# Mutating a minibinder against a Myxococcia NTF2 family protein

A lysine on one of the target's helices was the most distinctive residue of this site, with side chains from two binder helices gathered around it. The target was a nuclear transport factor 2 family protein from Myxococcia, and the binder had 91 residues. Every statement about binding here rests on a prediction, and structures and outcomes alike were computed, never measured.

Target sequence: MEMKNRIQDVASVRAVLDGYVKGSAGDVELLRSVFHPDATMNGYFSGHLGIGSPEPFFAEVAKLDASAPSEHYHAEIEAIEVIGDVATATLVETGFLASDFVDFFHLIRVDGEWKIISKTYYQAS

Starting binder: SEELIKALYDIIYEIEKAENQEEFKKARRAAYDKLYEVKEKIREMYRSGEIDEEEFEELLEEQQEATAEYFEIGDEGFEKIERLEEERRRR

This is the structural model for those sequences.
């Protein structure tokens, strides 16, 4: 039924975002796996506009120790909206790369799997 | 104050001493945490009135400059360690 499918899709999107959070804490293979290969990451970081590949972000995460994540990093999913095979989500991150962020995600289901296709972020401080 | 920023740079420059991936990642994690802690300390000093708005803005700018140095040293150190490990494998 439509309601059962929506509940399952929301749970799947939440699992992708949970993977993003765990990956961002230092597990770059997990982090890379939740993004679509052609995904984009967009926003101003310390006043400099970046539009394009998340590969620079993955490179920074690869330098972290996944076994000893920072105790200052926290994240909370504020919203998930799923319609058919597309979704939006909002995540608030604190203590990430010495800053706080609000992330707007778009996700798409491709071959039965949910992937992040874009992340547009706002650096709060 | 100057002591806060100096302590931050001291920890950032410890990254350059790493000779393997484990040392590098440990030093990176320590610097990463310190960047956040220094930023929060500067905010506390302003909220408590210990520093005025002008000094607050100056200290934040210095912390941002240290953050840029953290990224640059991280890139250089990572490349250095990859080269060292590659050379060991060719022996």
């Amino acid at each position: 039924m439509e309601m059962k499918n929506r509940i399952q899709d929301v749970a799947s999107v939440r699992a992708v975002l949970d993977g993003y959070v765990k990956g961002s804490a230092g597990d770059v293979e997990l982090l890379r796996s939740v993004f679509h290969p052609d995904a984009t990451m967009n926003g101003y970081f310390s006043g400099h506009l970046g539009i394009g590949s998340p590969e620079p972000f993955f490179a920074e995460v690869a330098k972290l120790d996944a076994s000893a994540p920072s105790e200052h990093y926290h994240a909370e999913i504020e919203a998930i909206e799923v319609i058919g095979d597309v979704a939006t989500a909002t995540l608030v991150e604190t203590g990430f790369l010495a800053s706080d962020f609000v992330d707007f995600f778009h996700l798409i289901r491709v071959d039965g799997e949910w992937k992040i296709i874009s992340k547009t972020y706002y650096q709060a401080s | 104050s100057e002591e806060l920023i100096k302590a931050l740079y001291d920890i950032i420059y410890e990254i350059e001493k790493a000779e393997n991936q484990e040392e590098f990642k440990k030093a990176r994690r320590a610097a990463y945490d310190k960047l956040y802690e220094v930023k929060e300390k500067i905010r506390e000093m302003y909220r408590s009135g210990e520093i005025d708005e002008e000094e607050f803005e100056e200290l934040l700018e210095e912390q941002q400059e240290a953050t840029a140095e953290y990224f640059e040293i991280g890139d250089e150190g990572f490349e250095k360690i990859e080269r060292l490990e590659e050379e060991r494998r060719r022996r």

That lysine was K63. The binder's helix 2 ran from it past target L64, S70 and H72 to the strand and loop around G95 to A98, ending near S125. Helix 3 faced target F45, E60 and K63. Each step mutated the current lead, the best design up to that point, and was compared with it.

## Step 1: D33T

D33T made the design less likely to bind, by the model. On helix 2, D33 had hydrogen-bonded to target S70 and rested against H72. The variant could not be placed reliably, perhaps because a branched threonine presents its oxygen differently and suits a helix poorly.

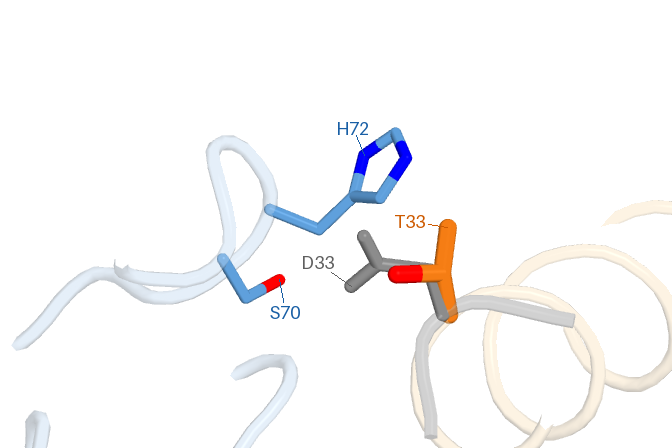
Binder mutation D33T near target S70 and H72, with the old side chain gray, the new one orange and target residues blue. Each close-up shows one of several predicted models, with close polar atoms joined by dashes; the text counts only contacts that most of the models share.

## Step 2: K25E + E37N

With K25E + E37N, the modelled interaction got weaker. Binder K25 had lain against target L64 and D65, while E37 hydrogen-bonded to target H72. Glutamate beside D65 might be repelled, and asparagine might fall short of H72, but the docking was too uncertain to support either explanation.

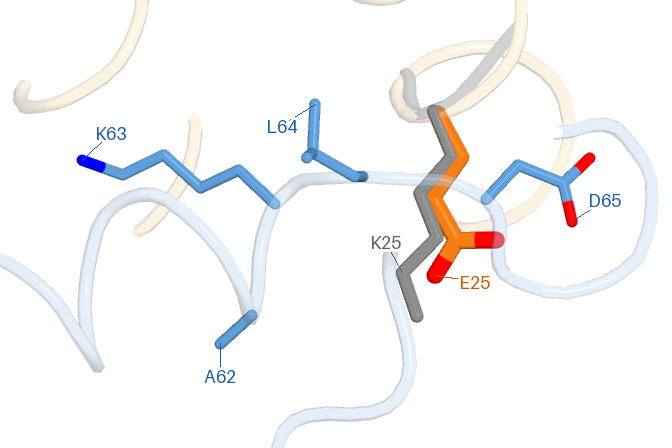
K25E near target A62, K63, L64 and D65, with the variant laid onto the earlier design's pose.

## Step 3: E2L + Y9F + Y36N + Y46R

The model rated E2L + Y9F + Y36N + Y46R less likely to bind. Of the replaced residues, only Y36 had steady contacts, covering target H72, G95 and A98. Losing that broad ring was the natural suspect, although the other mutations could have affected the fold. No dependable pose emerged.

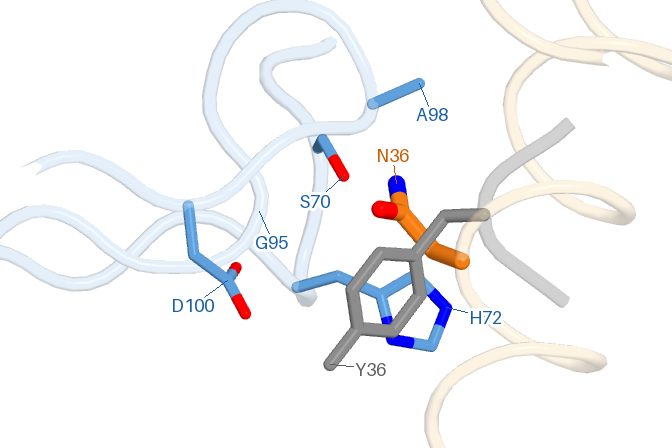
Y36N with target S70, H72, G95, A98 and D100.

## Step 4: A68Q

A68Q strengthened the modelled interaction and became the current lead. The helix 3 alanine had made no steady contact, and the longer glutamine just grazed target S46. Meanwhile, binder R29 lost its hydrogen bond to the target's P69 backbone, and E37 stopped packing against H72. These contacts did not explain the gain.

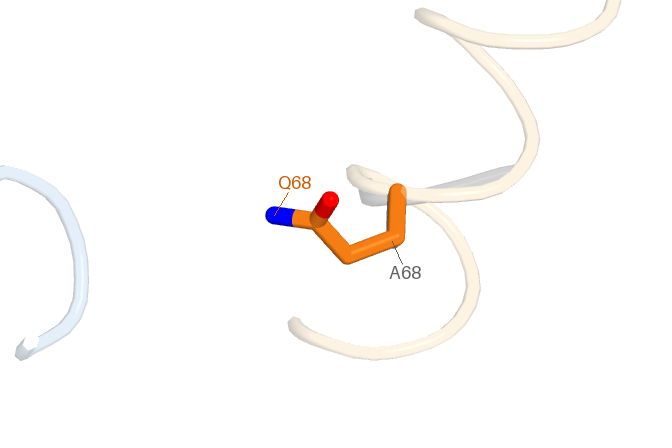
A68Q, with no target residue close enough to be drawn.

## Step 5: L35N

After L35N, the design was more likely to bind, by the model, and the mutation was kept. Leucine had only brushed target A98, whereas asparagine settled against it. Binder Y32 gained a hydrogen bond to the target's G95 backbone, and K39 engaged target S125. The smaller residue may have let helix 2 seat more closely.

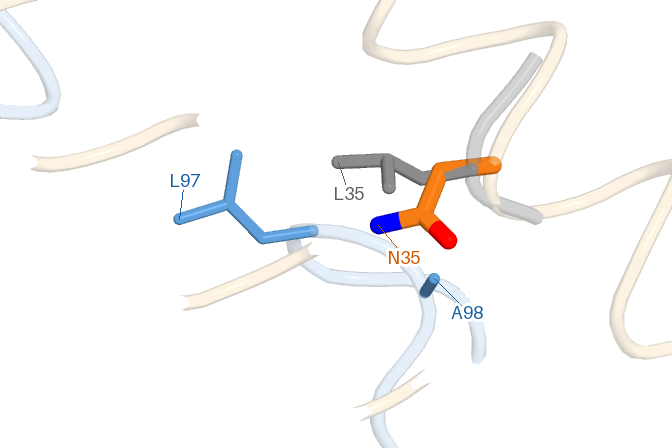
L35N beside target L97 and A98.

## Step 6: D33E + F71W

The modelled interaction became much weaker with D33E + F71W, and the binder's placement was uncertain. Glutamate lengthened the side chain that had bonded to target S70. Tryptophan enlarged a helix 3 ring that had sat against target F45, E60 and L97. Either could have been too big for its space.

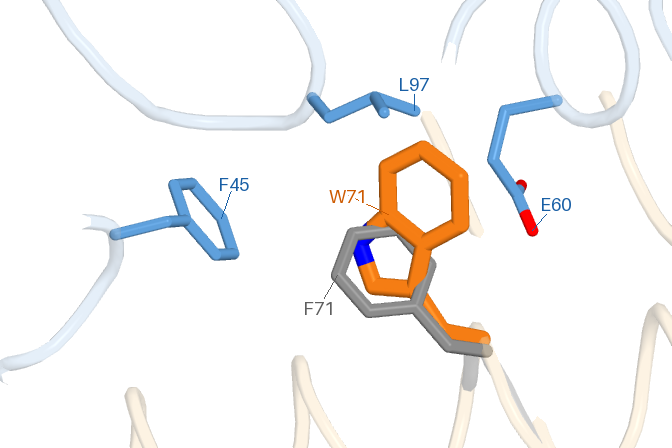
F71W with target F45, E60 and L97, the variant laid onto the earlier design's pose.

## Step 7: F24G + F78N

F24G + F78N left the design far less likely to bind, by the model. Both phenylalanines had flanked target K63, whose long hydrocarbon stem suits aromatic neighbours. Removing them probably stripped that cover, and glycine may also have loosened helix 2. The model found no convincing complex.

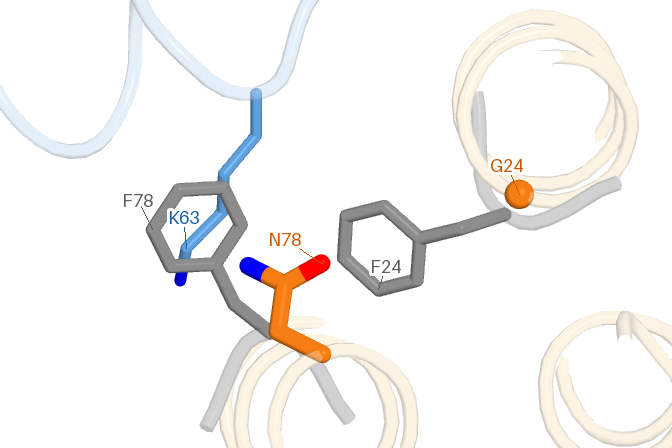
F78N and F24G around target K63.

## Step 8: K25D + Y36H

K25D + Y36H sharply weakened the modelled interaction, leaving no trustworthy pose. Binder K25 had stretched along target K63, L64 and D65, where aspartate would offer less packing and a charge matching D65. Histidine kept a ring at position 36, but a smaller, more polar one for covering target H72, G95 and A98.

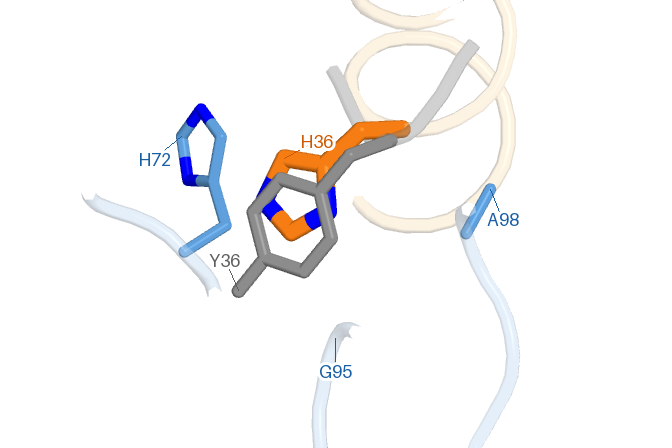
Y36H with target H72, G95 and A98.

## Step 9: K25M + F71K

By the model, K25M + F71K was far less likely to bind. Methionine kept binder K25's long shape but dropped its charge near target D65. Lysine replaced the ring against target F45 and L97, plausibly a poor trade on a greasy surface. Without a reliable pose, neither cost could be singled out.

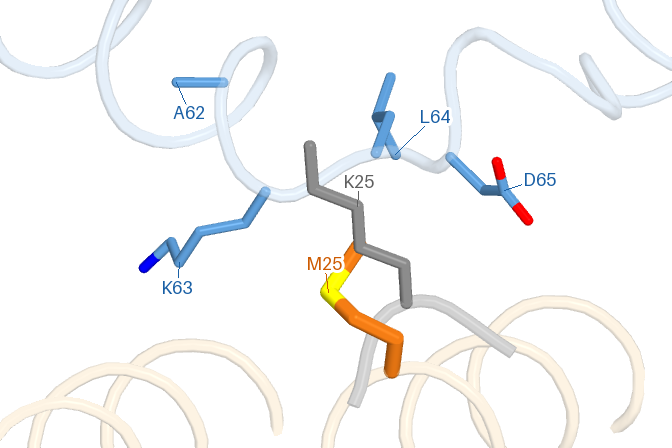
K25M beside target A62, K63, L64 and D65.

## Step 10: K25R + R29W + Y36R + D75N

A much weaker modelled interaction followed K25R + R29W + Y36R + D75N. The mutations altered the contact with target K63 to D65, put a bulky ring by target A68, replaced the tyrosine over target H72 and removed the charge paired with K63. The binder docked unreliably, and no single cause stood out.

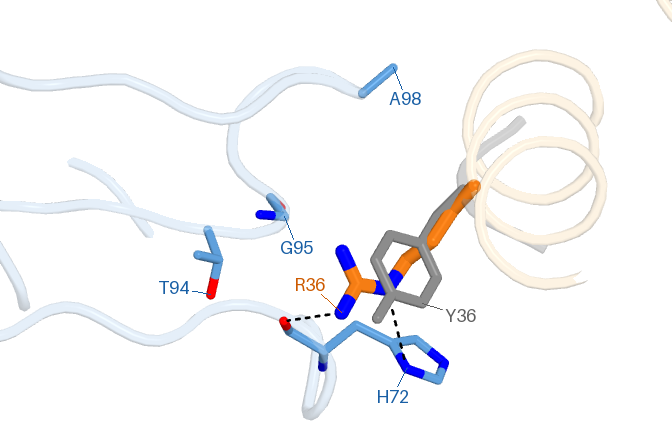
Y36R with target H72, T94, G95 and A98.

## Step 11: Q63M + F78K

Q63M + F78K made binding far less likely, by the model, and the pose was unresolved. Binder Q63 had only skimmed target A98, while F78 had rested on target K63. Putting a positive charge beside that lysine seemed the likelier problem, though it was not tested alone.

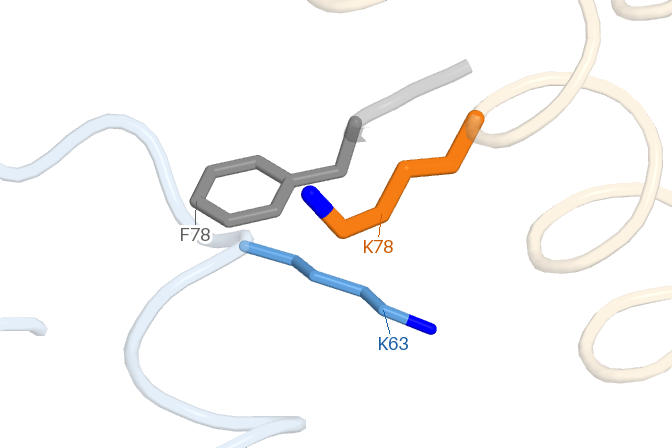
F78K next to target K63.

## Step 12: Y32Q

Y32Q alone made the modelled interaction much weaker. The tyrosine had nestled among target L64, S70, F96 and L97 and hydrogen-bonded to the G95 and L97 backbone. Glutamine can form hydrogen bonds but lacks the ring's surface, which this lead apparently relied on. The variant had no credible docking.

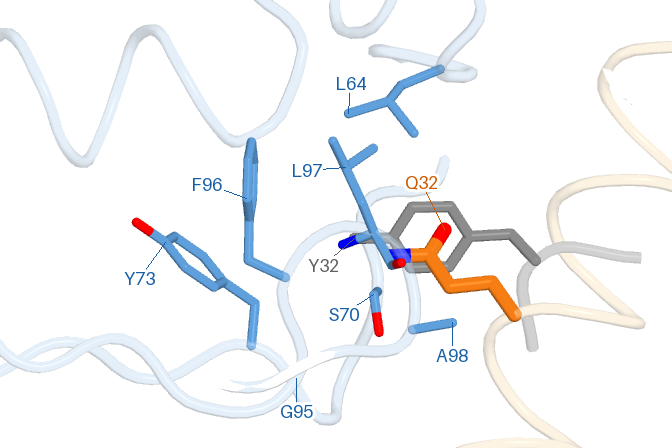
Y32Q among target L64, S70, Y73, G95, F96, L97 and A98.

## Step 13: K39P + R43H

With K39P + R43H, the model judged binding far less likely and could not settle on a pose. Binder K39 had bonded to the target backbone at A98 and S125, and R43 had reached D100 and S125. Proline tends to kink a helix and cannot donate those bonds, while histidine is shorter than arginine and mostly neutral.

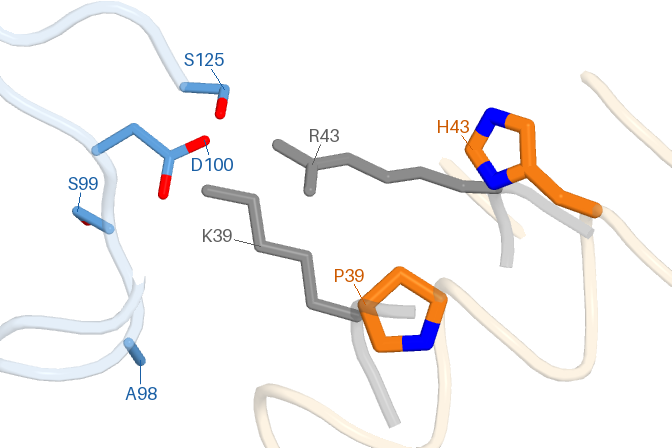
K39P and R43H near target A98, S99, D100 and S125.

## Step 14: R28N + D33N + N35L + R43K

The modelled interaction got stronger with R28N + D33N + N35L + R43K, which became the current lead. Position 28 traded a salt bridge with target E60 for a hydrogen bond to the K63 backbone. N33 preserved the contacts with target S70 and H72, and K43 those with D100 and S125. The restored L35 still lay against target A98.

Binder E37 regained its hold on target H72, while Y32 lost target G95 and F96, and K39 packed less against A98. Removing a positive charge near target K63 may have helped, but no mutation was isolated.

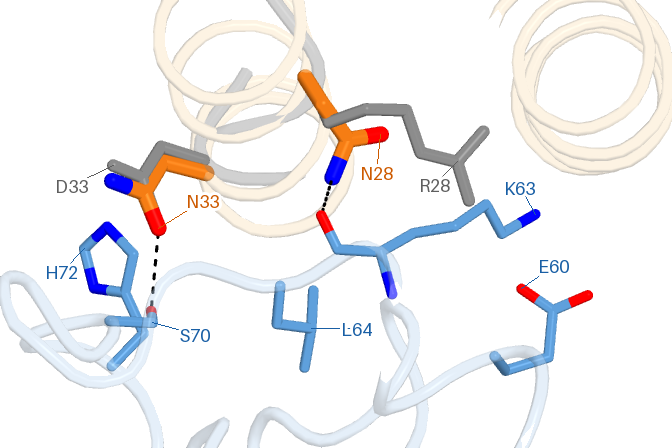
D33N and R28N with target E60, K63, L64, S70 and H72.

## Step 15: I12V + Y32Q

I12V + Y32Q left the modelled interaction about the same, so the lead stayed. Position 12, on helix 1, made no steady target contact. Q32 kept only the packing against target L97, but binder Y36 picked up target D100 and K25 picked up L64. Those contacts may have compensated. Given step 12, the need for tyrosine evidently depended on the rest of the binder.

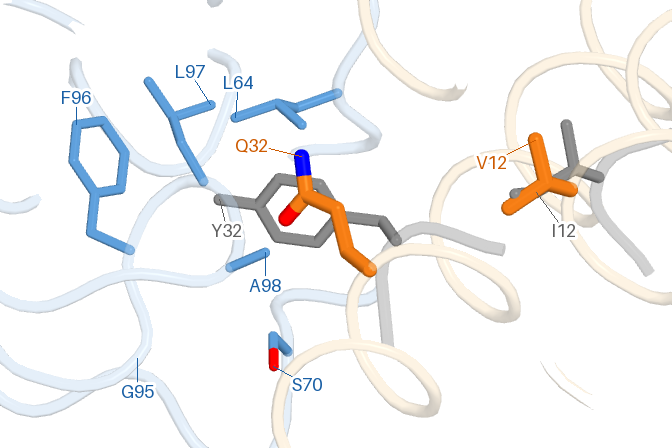
Y32Q and I12V, with target L64, S70, G95, F96, L97 and A98.

## Step 16: Y70L

Y70L was less likely to bind, by the model. Neither residue at this helix 3 position touched the target steadily. Yet binder Y32 lost target S70 and its bond to the L97 backbone, bonding to E60 instead, and N33 lost its bond to S70. Binder Y70 may have supported the interface from within the fold.

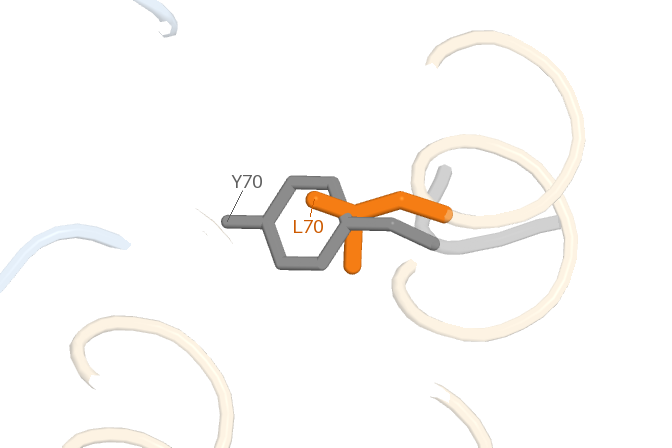
Y70L, with no target residue near enough to be drawn.

## Step 17: E37L + K39R

E37L + K39R weakened the modelled interaction. Leucine removed a like-charge pairing with target E71 and still touched H72, but could not hydrogen-bond to it. Arginine only grazed target A98 and S125, losing lysine's bond to the A98 backbone. The missing polar contacts probably outweighed any relief from repulsion.

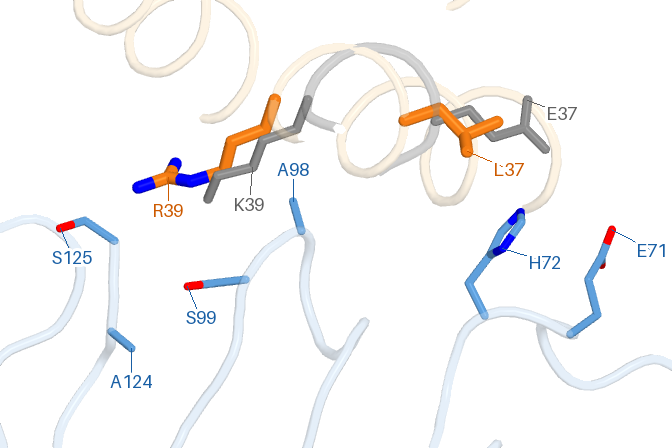
K39R and E37L with target E71, H72, A98, S99, A124 and S125.

## Step 18: G74P

Binding became less likely with G74P, by the model. The glycine's faint contact with target K63 vanished, although binder Y36 gained a bond to target D100. Proline lacks the backbone NH that a helix needs, so distortion of helix 3 was a plausible cause.

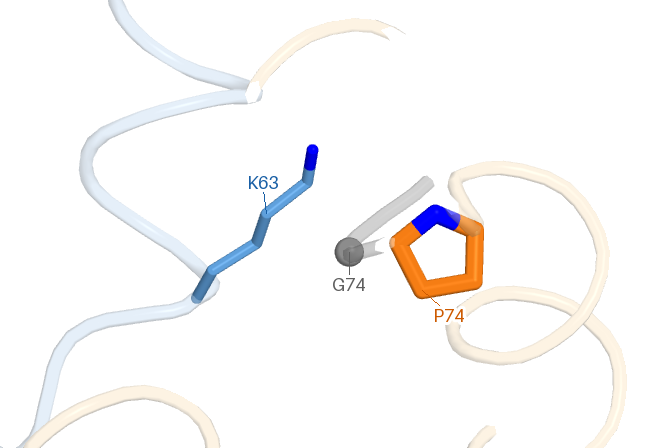
G74P near target K63.

## Step 19: T67L + D75S

T67L + D75S gave a stronger modelled interaction and was kept. Threonine had hardly reached target A98, whereas leucine packed against target F45. Serine replaced the salt bridge to target K63 with a hydrogen bond and removed a negative charge near E60. Binder L35 lost its packing on target A98. Better hydrophobic contact and less repulsion could both have contributed.

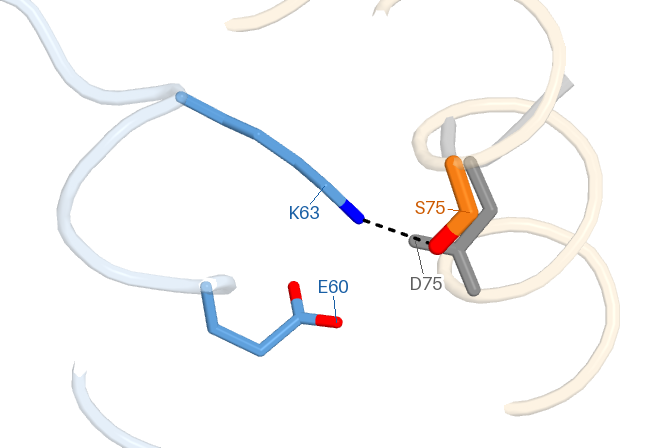
D75S with target E60 and K63.

## The final design

The design from step 19 was the best overall and far more likely to bind than the start, by the model, with a confidently predicted interface. It carried R28N + D33N + R43K + T67L + A68Q + D75S.

Final binder: SEELIKALYDIIYEIEKAENQEEFKKANRAAYNKLYEVKEKIKEMYRSGEIDEEEFEELLEEQQEALQEYFEIGSEGFEKIERLEEERRRR

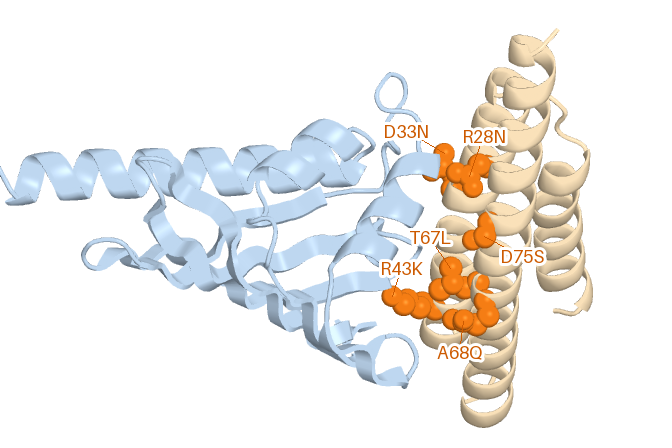
The final complex, with the target pale blue, the binder pale orange and side chains that differ from the start as orange spheres.

## What this target wanted

Around target K63, the predictions favored aromatic cover from binder F24 and F78, with neutral hydrogen-bonding partners at 28 and 75. The original salt bridges at those positions proved dispensable. Target F45 suited hydrophobic L67 and F71, and binder Q64 bonded to neighbouring S46.

Along helix 2, they favored K25 beside target D65, Y32 against L64 and L97, and Y36 over H72, G95 and A98, although one background tolerated glutamine at 32. Position 33 suited aspartate or asparagine for target S70, and E37 bonded to H72. Lysine at 39 and a long, positive residue at 43 reached the target's A98 and S125 region.

The predictions argued against prolines in the contacting helices, acids at 25, replacing the rings at 24, 36, 71 and 78, and shrinking binder Y70 despite its lack of steady target contact. Many of these warnings came from combined mutations, so they were less certain for any single position.